# Mutations in a minibinder against ClpQ

The target is ATP-dependent protease subunit ClpQ.

Target sequence: MSSFHATTIFAVQHKGRSAMSGDGQVTFGQAVVMKHTARKVRKLFNGKVLAGFAGSVADAFTLFEKFEAKLEEYNGNLKRAAVELAKEWRSDKVLRKLEAMLIVMNQDTLLLVSGTGEVIEPDDGILAIGSGGNYALAAGRALKKHAGESMSASEIARAALETAGEICVYTNDQIILEELE

Starting binder sequence: LRLPDSLSPSAARVLRRFDDMFGPTEFVPQDRELDDEGRRRVRIEAYFDARYYDFYFRDGRFVFVR

Co-folded model of the target and the binder:
């Protein structure tokens, strides 16, 4: 059965700042845009953590809520919360079937959490997920490498999402951008 | 989003967050409060796709939505 998908999230740590961007599009099946304004990036833990998700609407929301519960349980320890979610995600019969990915970050740490039990910390402080993720990633890497001295983390995050939207039919230009203070 | 007073504050928070992310939504009253496994099921309808989303809670804690 076709499902609804949240499509592109990008995150970067740059010049001591942490920013995350995402588009608003929800697509049904391969071709039908059902929503332009979904809010796929959120601040958590009194504004100290950013989280963004991609995948089916129900599955991604489930994992997002479970991550927040882990984050509260472990008093904001981002790495511990992510590892415990990945363990539960991999081993639980219901959660194993979920099709979603989650990017989470605080000022110090940026992580990807997958349903196969992986928790990935990038070497270069950049992650992206969703249908337009590889386009956003390529743009963000190029910007950080070649224009990073003149751009803030938020500027890179917005531009990376804008570039992905120019290429990916599943990524719109209704960008939600969040930065940690 | 209007929710019944019988929902715990934590359950209401989960549903309102879904509404903030993907709303507007509408609460759909159910004849039964528990499913066959003893979980509380709360149904809402999302306007953007006209679909029901069933939120499952056990002991006041969110388990999943589908």
């Amino acid at each position: 059965m076709s499902s609804f998908h949240a499509t592109t999230i990008f995150a970067v740590q740059h010049k001591g700042r942490s920013a995350m961007s995402g588009d608003g599009q929800v697509t049904f099946g391969q071709a039908v845009v059902m929503k332009h304004t979904a809010r796929k990036v959120r601040k958590l833990f009194n504004g100290k953590v950013l989280a963004g998700f991609a995948g089916s609407v129900a599955d991604a929301f489930t994992l997002f809520e479970k991550f927040e519960a882990k984050l509260e349980e472990y008093n904001g320890n981002l790495k511990r919360a992510a590892v415990e979610l990945a363990k539960e995600w991999r081993s639980d019969k219901v959660l194993r079937k979920l099709e979603a990915m989650l990017i989470v970050m605080n000022q110090d740490t940026l992580l990807l959490v997958s349903g196969t039990g992986e928790v990935i910390e990038p070497d270069d402080g950049i992650l992206a997920i969703g249908s337009g993720g590889n386009y956003a990633l390529a743009a963000g890497r190029a910007l950080k490498k070649h224009a990073g001295e003149s751009m803030s983390a938020s500027e890179i995050a917005r531009a990376a999402l804008e570039t992905a939207g120019e290429i990916c039919v599943y990524t719109n230009d209704q960008i939600i951008l969040e930065e940690l203070e | 989003l209007r929710l019944p007073d019988s929902l715990s504050p934590s359950a209401a928070r989960v549903l309102r967050r879904f509404d903030d992310m993907f709303g507007p939504t509408e609460f759909v009253p159910q004849d039964r409060e528990l499913d066959d496994e003893g979980r509380r099921r709360v149904r809402i309808e999302a306007y953007f796709d006209a679909r029901y989303y069933d939120f499952y809670f056990r002991d006041g804690r969110f388990v999943f939505v589908r």

All structures and changes in binding described here are predictions, not measurements.

## F18I + F22Y

With F18I + F22Y, the modelled interface deteriorates sharply against the starting design, which remains the running best. Both original phenylalanines sit in binder helix 1: F18 packs against target V57 and F61, and F22 against target V26, A38, F53 and V57. The variant cannot be placed reliably, but this nonpolar surface may accommodate a branched side chain or an added hydroxyl poorly.

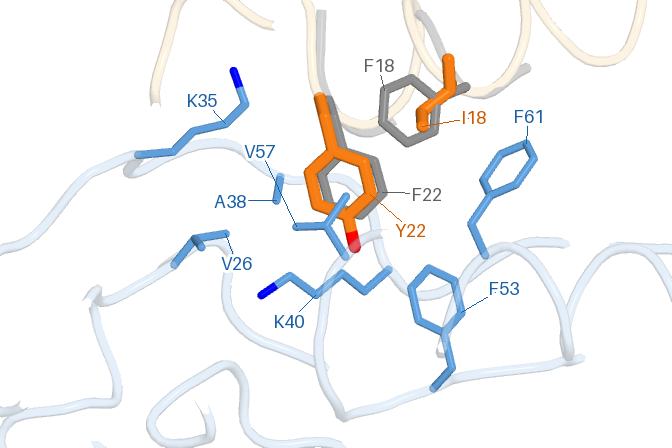
F18I and F22Y near target V26, F53, V57 and F61, with old side chains gray, new ones orange and target residues blue. Only one of the repeated predictions is pictured each time, with dashes for its possible hydrogen bonds; the text counts only contacts that most of the models share.

## V14Y + F62Y

V14Y + F62Y makes the modelled interface deteriorate greatly. Originally, binder V14 in helix 1 meets target F61 and E65, while binder F62 in strand 4 meets target T62 and E65. No dependable binding geometry emerges, so crowding by either larger side chain is only a conjecture.

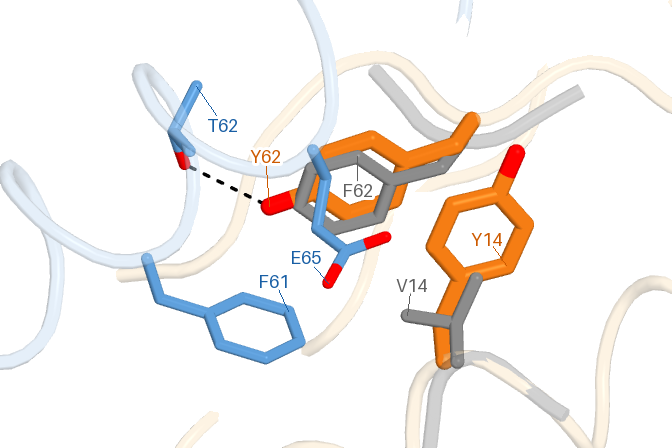
V14Y and F62Y beside target F61, T62 and E65.

## R51K + F62L

The modelled interface deteriorates with R51K + F62L. In strand 3, lysine keeps the arginine's contact with target F4. Leucine trades target T62 for F61, retains E65 and adds a backbone hydrogen bond to K66. Nearby, binder F64 loses target T62 and binder V65 loses target F61, suggesting that strand 4 sits less snugly.

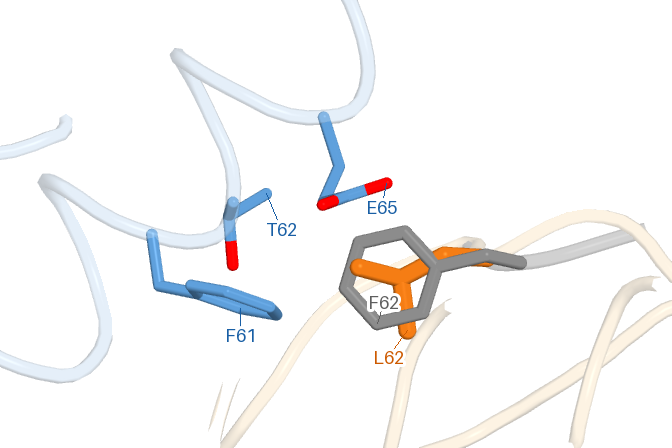
F62L beside target F61, T62 and E65.

## D20E + G23A

Under D20E + G23A, the modelled interface deteriorates. Binder D20 in helix 1 forms salt bridges with target R39 and R42, whereas the longer glutamate pairs only with R42. Alanine preserves the loop's backbone hydrogen bond to target K35, but binder F22 loses target V26. Either loss could contribute.

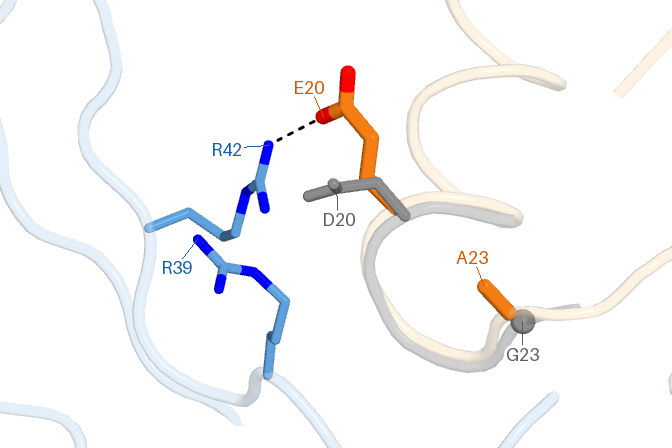
D20E and G23A with target R39 and R42.

## R51Y + F62I

R51Y + F62I leaves the modelled interface essentially unchanged and is not retained. Tyrosine still contacts target F4, while isoleucine gives up target T62 and only grazes E65 and K66. Binder F48 loses target F4, V26 and M34, but binder Y47 gains target F4, perhaps offsetting some of the loss.

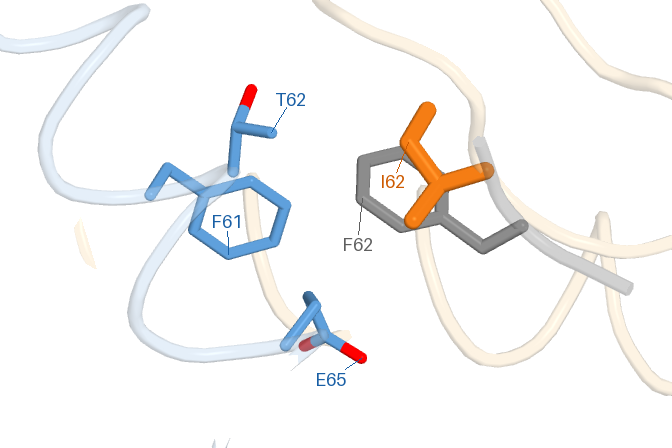
F62I near target F61, T62 and E65.

## M21D + F64R

After M21D + F64R, the modelled interface deteriorates. Binder M21 in helix 1 nestles against target R42, F53, F61 and F64. Aspartate keeps the backbone hydrogen bond to target R39 but replaces that packing with a salt bridge to R42, while binder D20 loses its salt bridges. In strand 4, arginine scarcely reaches target T62 and V94, which binder F64 had covered. Reduced nonpolar packing is a likely cost.

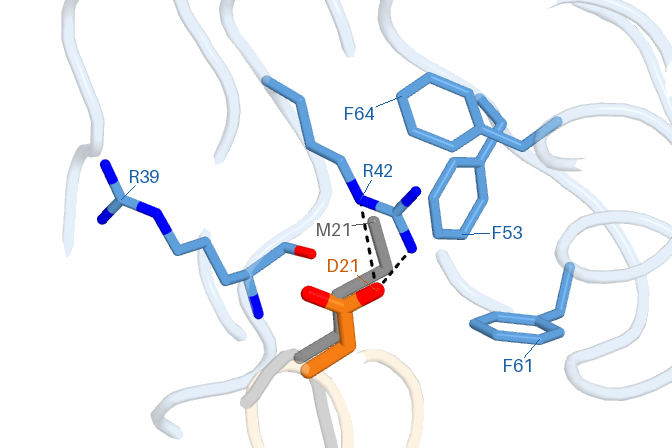
M21D among target R39, R42, F53, F61 and F64.

## R51L + F62Y

The modelled interface deteriorates severely with R51L + F62Y. The original residues contact target F4 and target T62 and E65, respectively, and their replacements cannot be positioned with confidence. Both variants containing F62Y fare badly, which casts suspicion on the added hydroxyl, although neither isolates it.

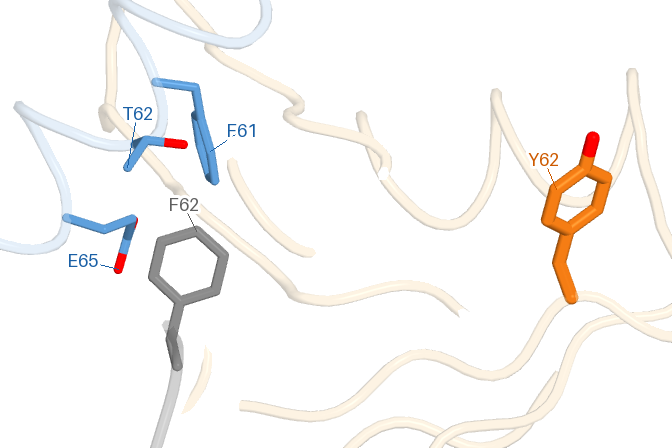
F62Y, overlaid on the earlier design's pose, with target F61, T62 and E65.

## F22G + F48Y

With F22G + F48Y, the modelled interface deteriorates. Glycine removes the ring lying against target V26, A38, F53 and V57, leaving only glancing contacts. Binder loop residue F48 touches target F4, V26, M34 and K35, whereas tyrosine retains only M34. Binder Y53 also loses target V57, so poorer hydrophobic coverage plausibly explains the result.

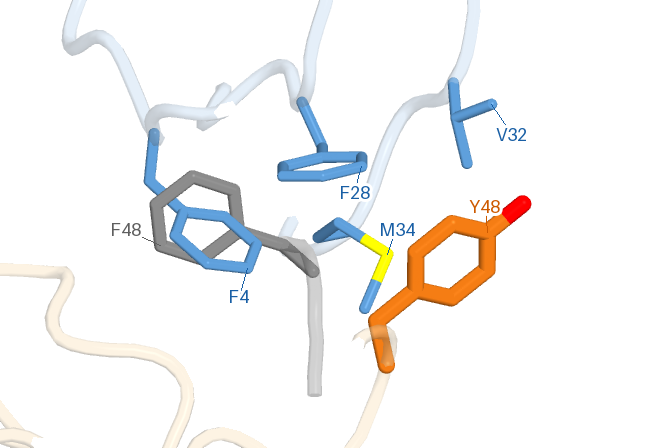
F48Y, with the old binder overlaid on the new pose, near target F4, F28, V32 and M34.

## R17H + D54N

R17H + D54N improves the modelled interface and becomes the running best. In helix 1, binder R17 packs against target F61 and F64 and forms salt bridges with E65 and E68, but lies near the positively charged target R42. The smaller, mostly neutral histidine packs against target F61 and E65 and hydrogen-bonds to E65. Relief of repulsion may outweigh losing the salt bridges and binder V63's backbone hydrogen bond to target K66. Position 54 in strand 3 has no persistent target contact either way, though it could contribute indirectly.

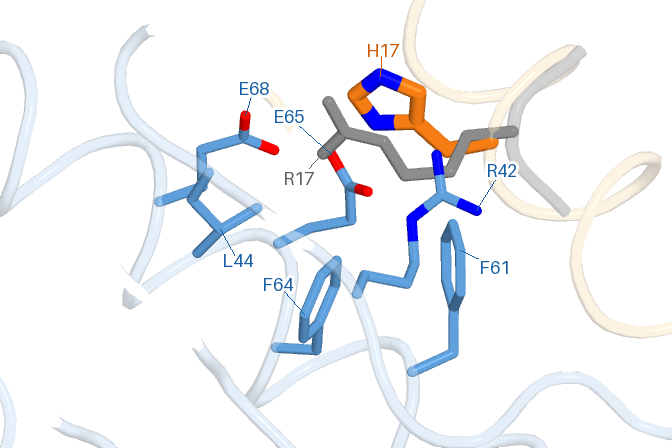
R17H among target R42, F61, F64, E65 and E68.

## F55M + F64V

Adding F55M + F64V makes the modelled interface deteriorate steeply. In the running best, binder F55 in strand 3 rests on target F61, and binder F64 on target T62 and V94. The variant's placement is uncertain, but flexible methionine or small valine may be a poor substitute for a broad ring.

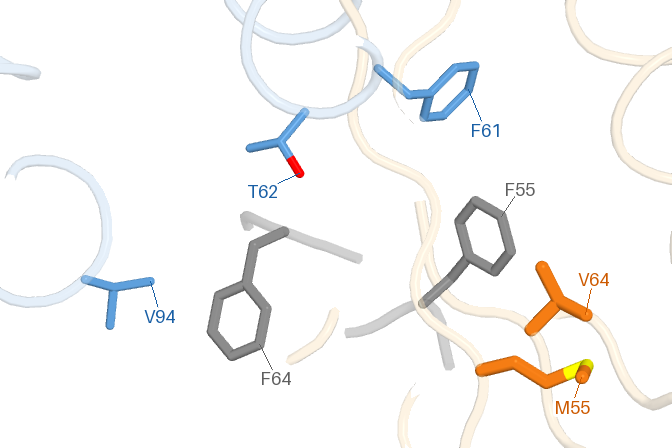
F55M and F64V, overlaid on the earlier design's pose, with target F61, T62 and V94.

## H17R + M21L

The modelled interface deteriorates under H17R + M21L. Arginine restores a salt bridge to target E65, along with the like charge near R42. Leucine contacts target R39, R42 and F61, but lacks methionine's reach to F53 and F64 and its backbone hydrogen bond with R39. Binder R13 and D20 lose salt bridges to target E68 and R42, respectively. Either mutation could be responsible.

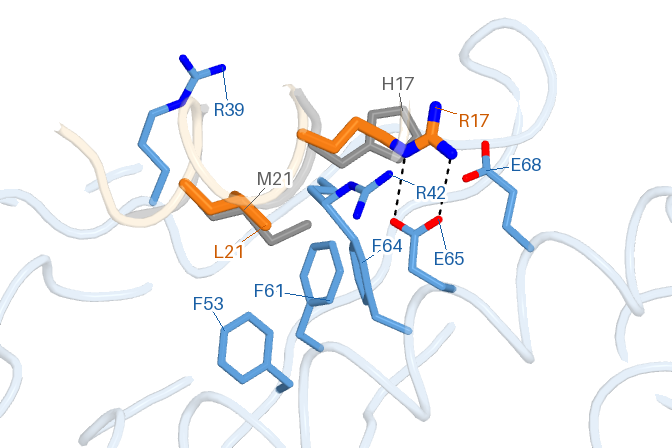
H17R and M21L with target R39, R42, F53, F61, F64 and E65.

## P29G + R32P

With P29G + R32P, the modelled interface improves, and both mutations join the running best. Neither position 29 in strand 1 nor loop position 32 steadily touches the target before or after, and binder V14 loses its packing against target E65. The contacts do not explain the gain, which might reflect altered backbone preferences.

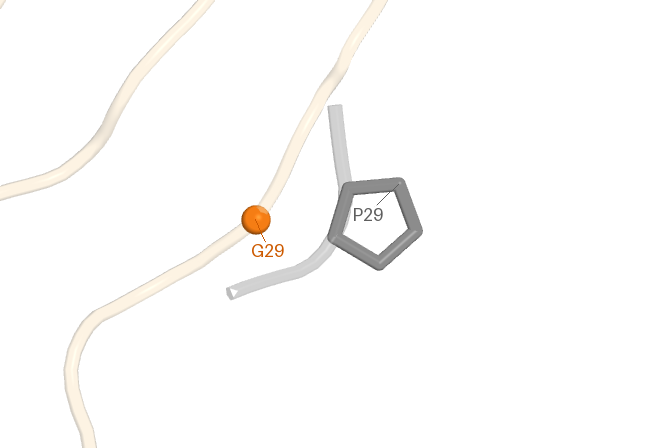
P29G, with no target residue close enough to draw.

## E45Q + Y47E

The modelled interface improves with E45Q + Y47E, which is carried forward. The pair removes a negative charge from binder strand 2 and introduces one in the adjoining loop. Neither the old nor the new residues hold a steady target contact, leaving the cause unresolved.

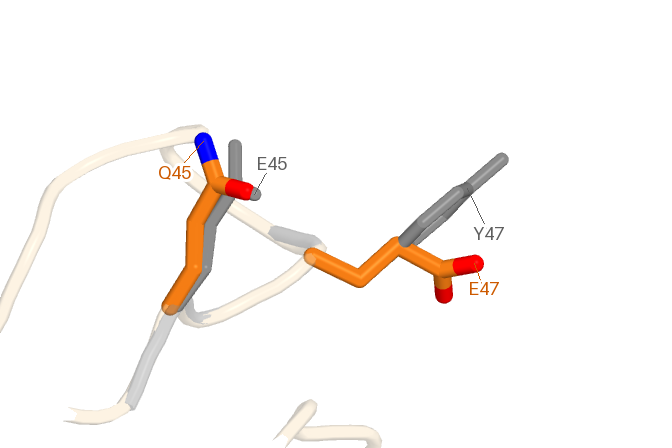
E45Q and Y47E, with no target residue close enough to draw.

## F18Q + D49S

F18Q + D49S causes the modelled interface to deteriorate sharply. Glutamine keeps target F61 but loses V57, as binder Y53 also parts from V57. Serine merely brushes target F4, against which the loop's aspartate had packed. A polar amide probably suits the hydrophobic patch poorly, although the mutations' effects cannot be separated.

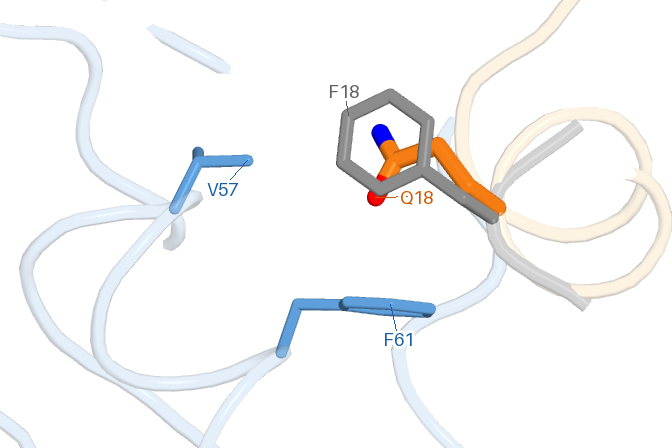
F18Q beside target V57 and F61.

## M21Y + F55I

With M21Y + F55I, the modelled interface deteriorates. Tyrosine gains a hydrogen bond to target E68 but loses F53, while isoleucine loses target F61. The binder shifts: its F22 exchanges target A38 and F53 for R39 and F61, its F48 gains target H36, and its G23 loses the hydrogen bond to target K35. The rigid tyrosine may fit less well than methionine.

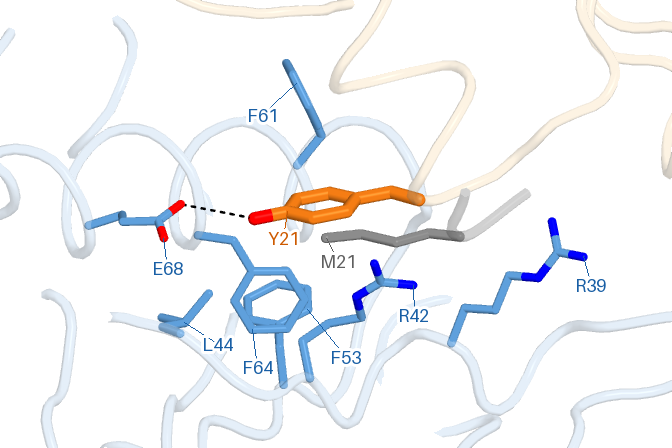
M21Y among target R39, R42, F53, F61, F64 and E68.

## V14I + F22L

The modelled interface deteriorates with V14I + F22L. In this comparison, valine and isoleucine both contact target F61 and E65. Leucine keeps target V57 but misses V26, A38 and F53, making loss of the ring the likelier cause.

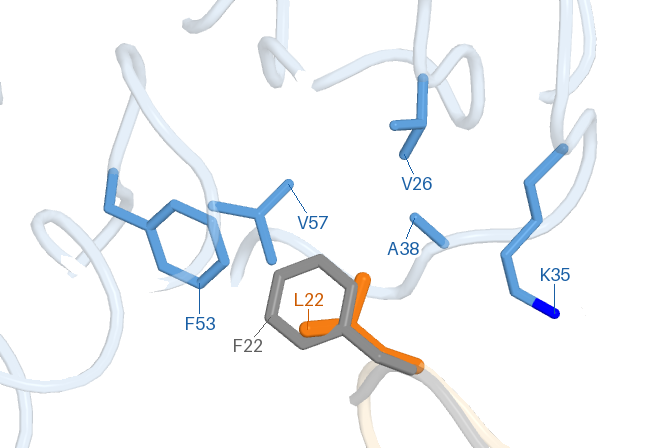
F22L near target V26, K35, A38, F53 and V57.

## R17H + P29G + R32P + E45Q + Y47E + D54N

The best design overall combines these mutations. Its modelled interface improves greatly over the start and is predicted with confidence.

Final binder sequence: LRLPDSLSPSAARVLRHFDDMFGPTEFVGQDPELDDEGRRRVRIQAEFDARYYNFYFRDGRFVFVR

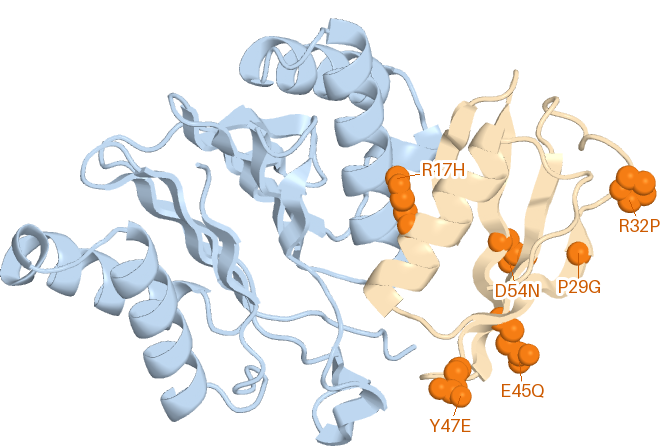
The final complex, with the target pale blue, the binder pale orange and mutated side chains as orange spheres.

The predictions favor broad nonpolar coverage of target V26, F53, V57 and F61, supplied by aromatic F18 and F22 and flexible M21 on the binder helix. Binder F48, F55, F62 and F64 extend this packing toward target F4, M34 and T62. Near target R42, the preferred binder residues are a short acid at position 20 and histidine rather than arginine at 17. Backbone hydrogen bonds link binder M21, G23, F62 and V65 to target R39, K35, K66 and T62, respectively.

Because mutations come in pairs, individual preferences remain inferences. The predictions argue against smaller or more polar side chains at binder positions 18 and 22, replacing binder M21, F55 or F64, tyrosine at binder position 62, and positive charge beside target R42.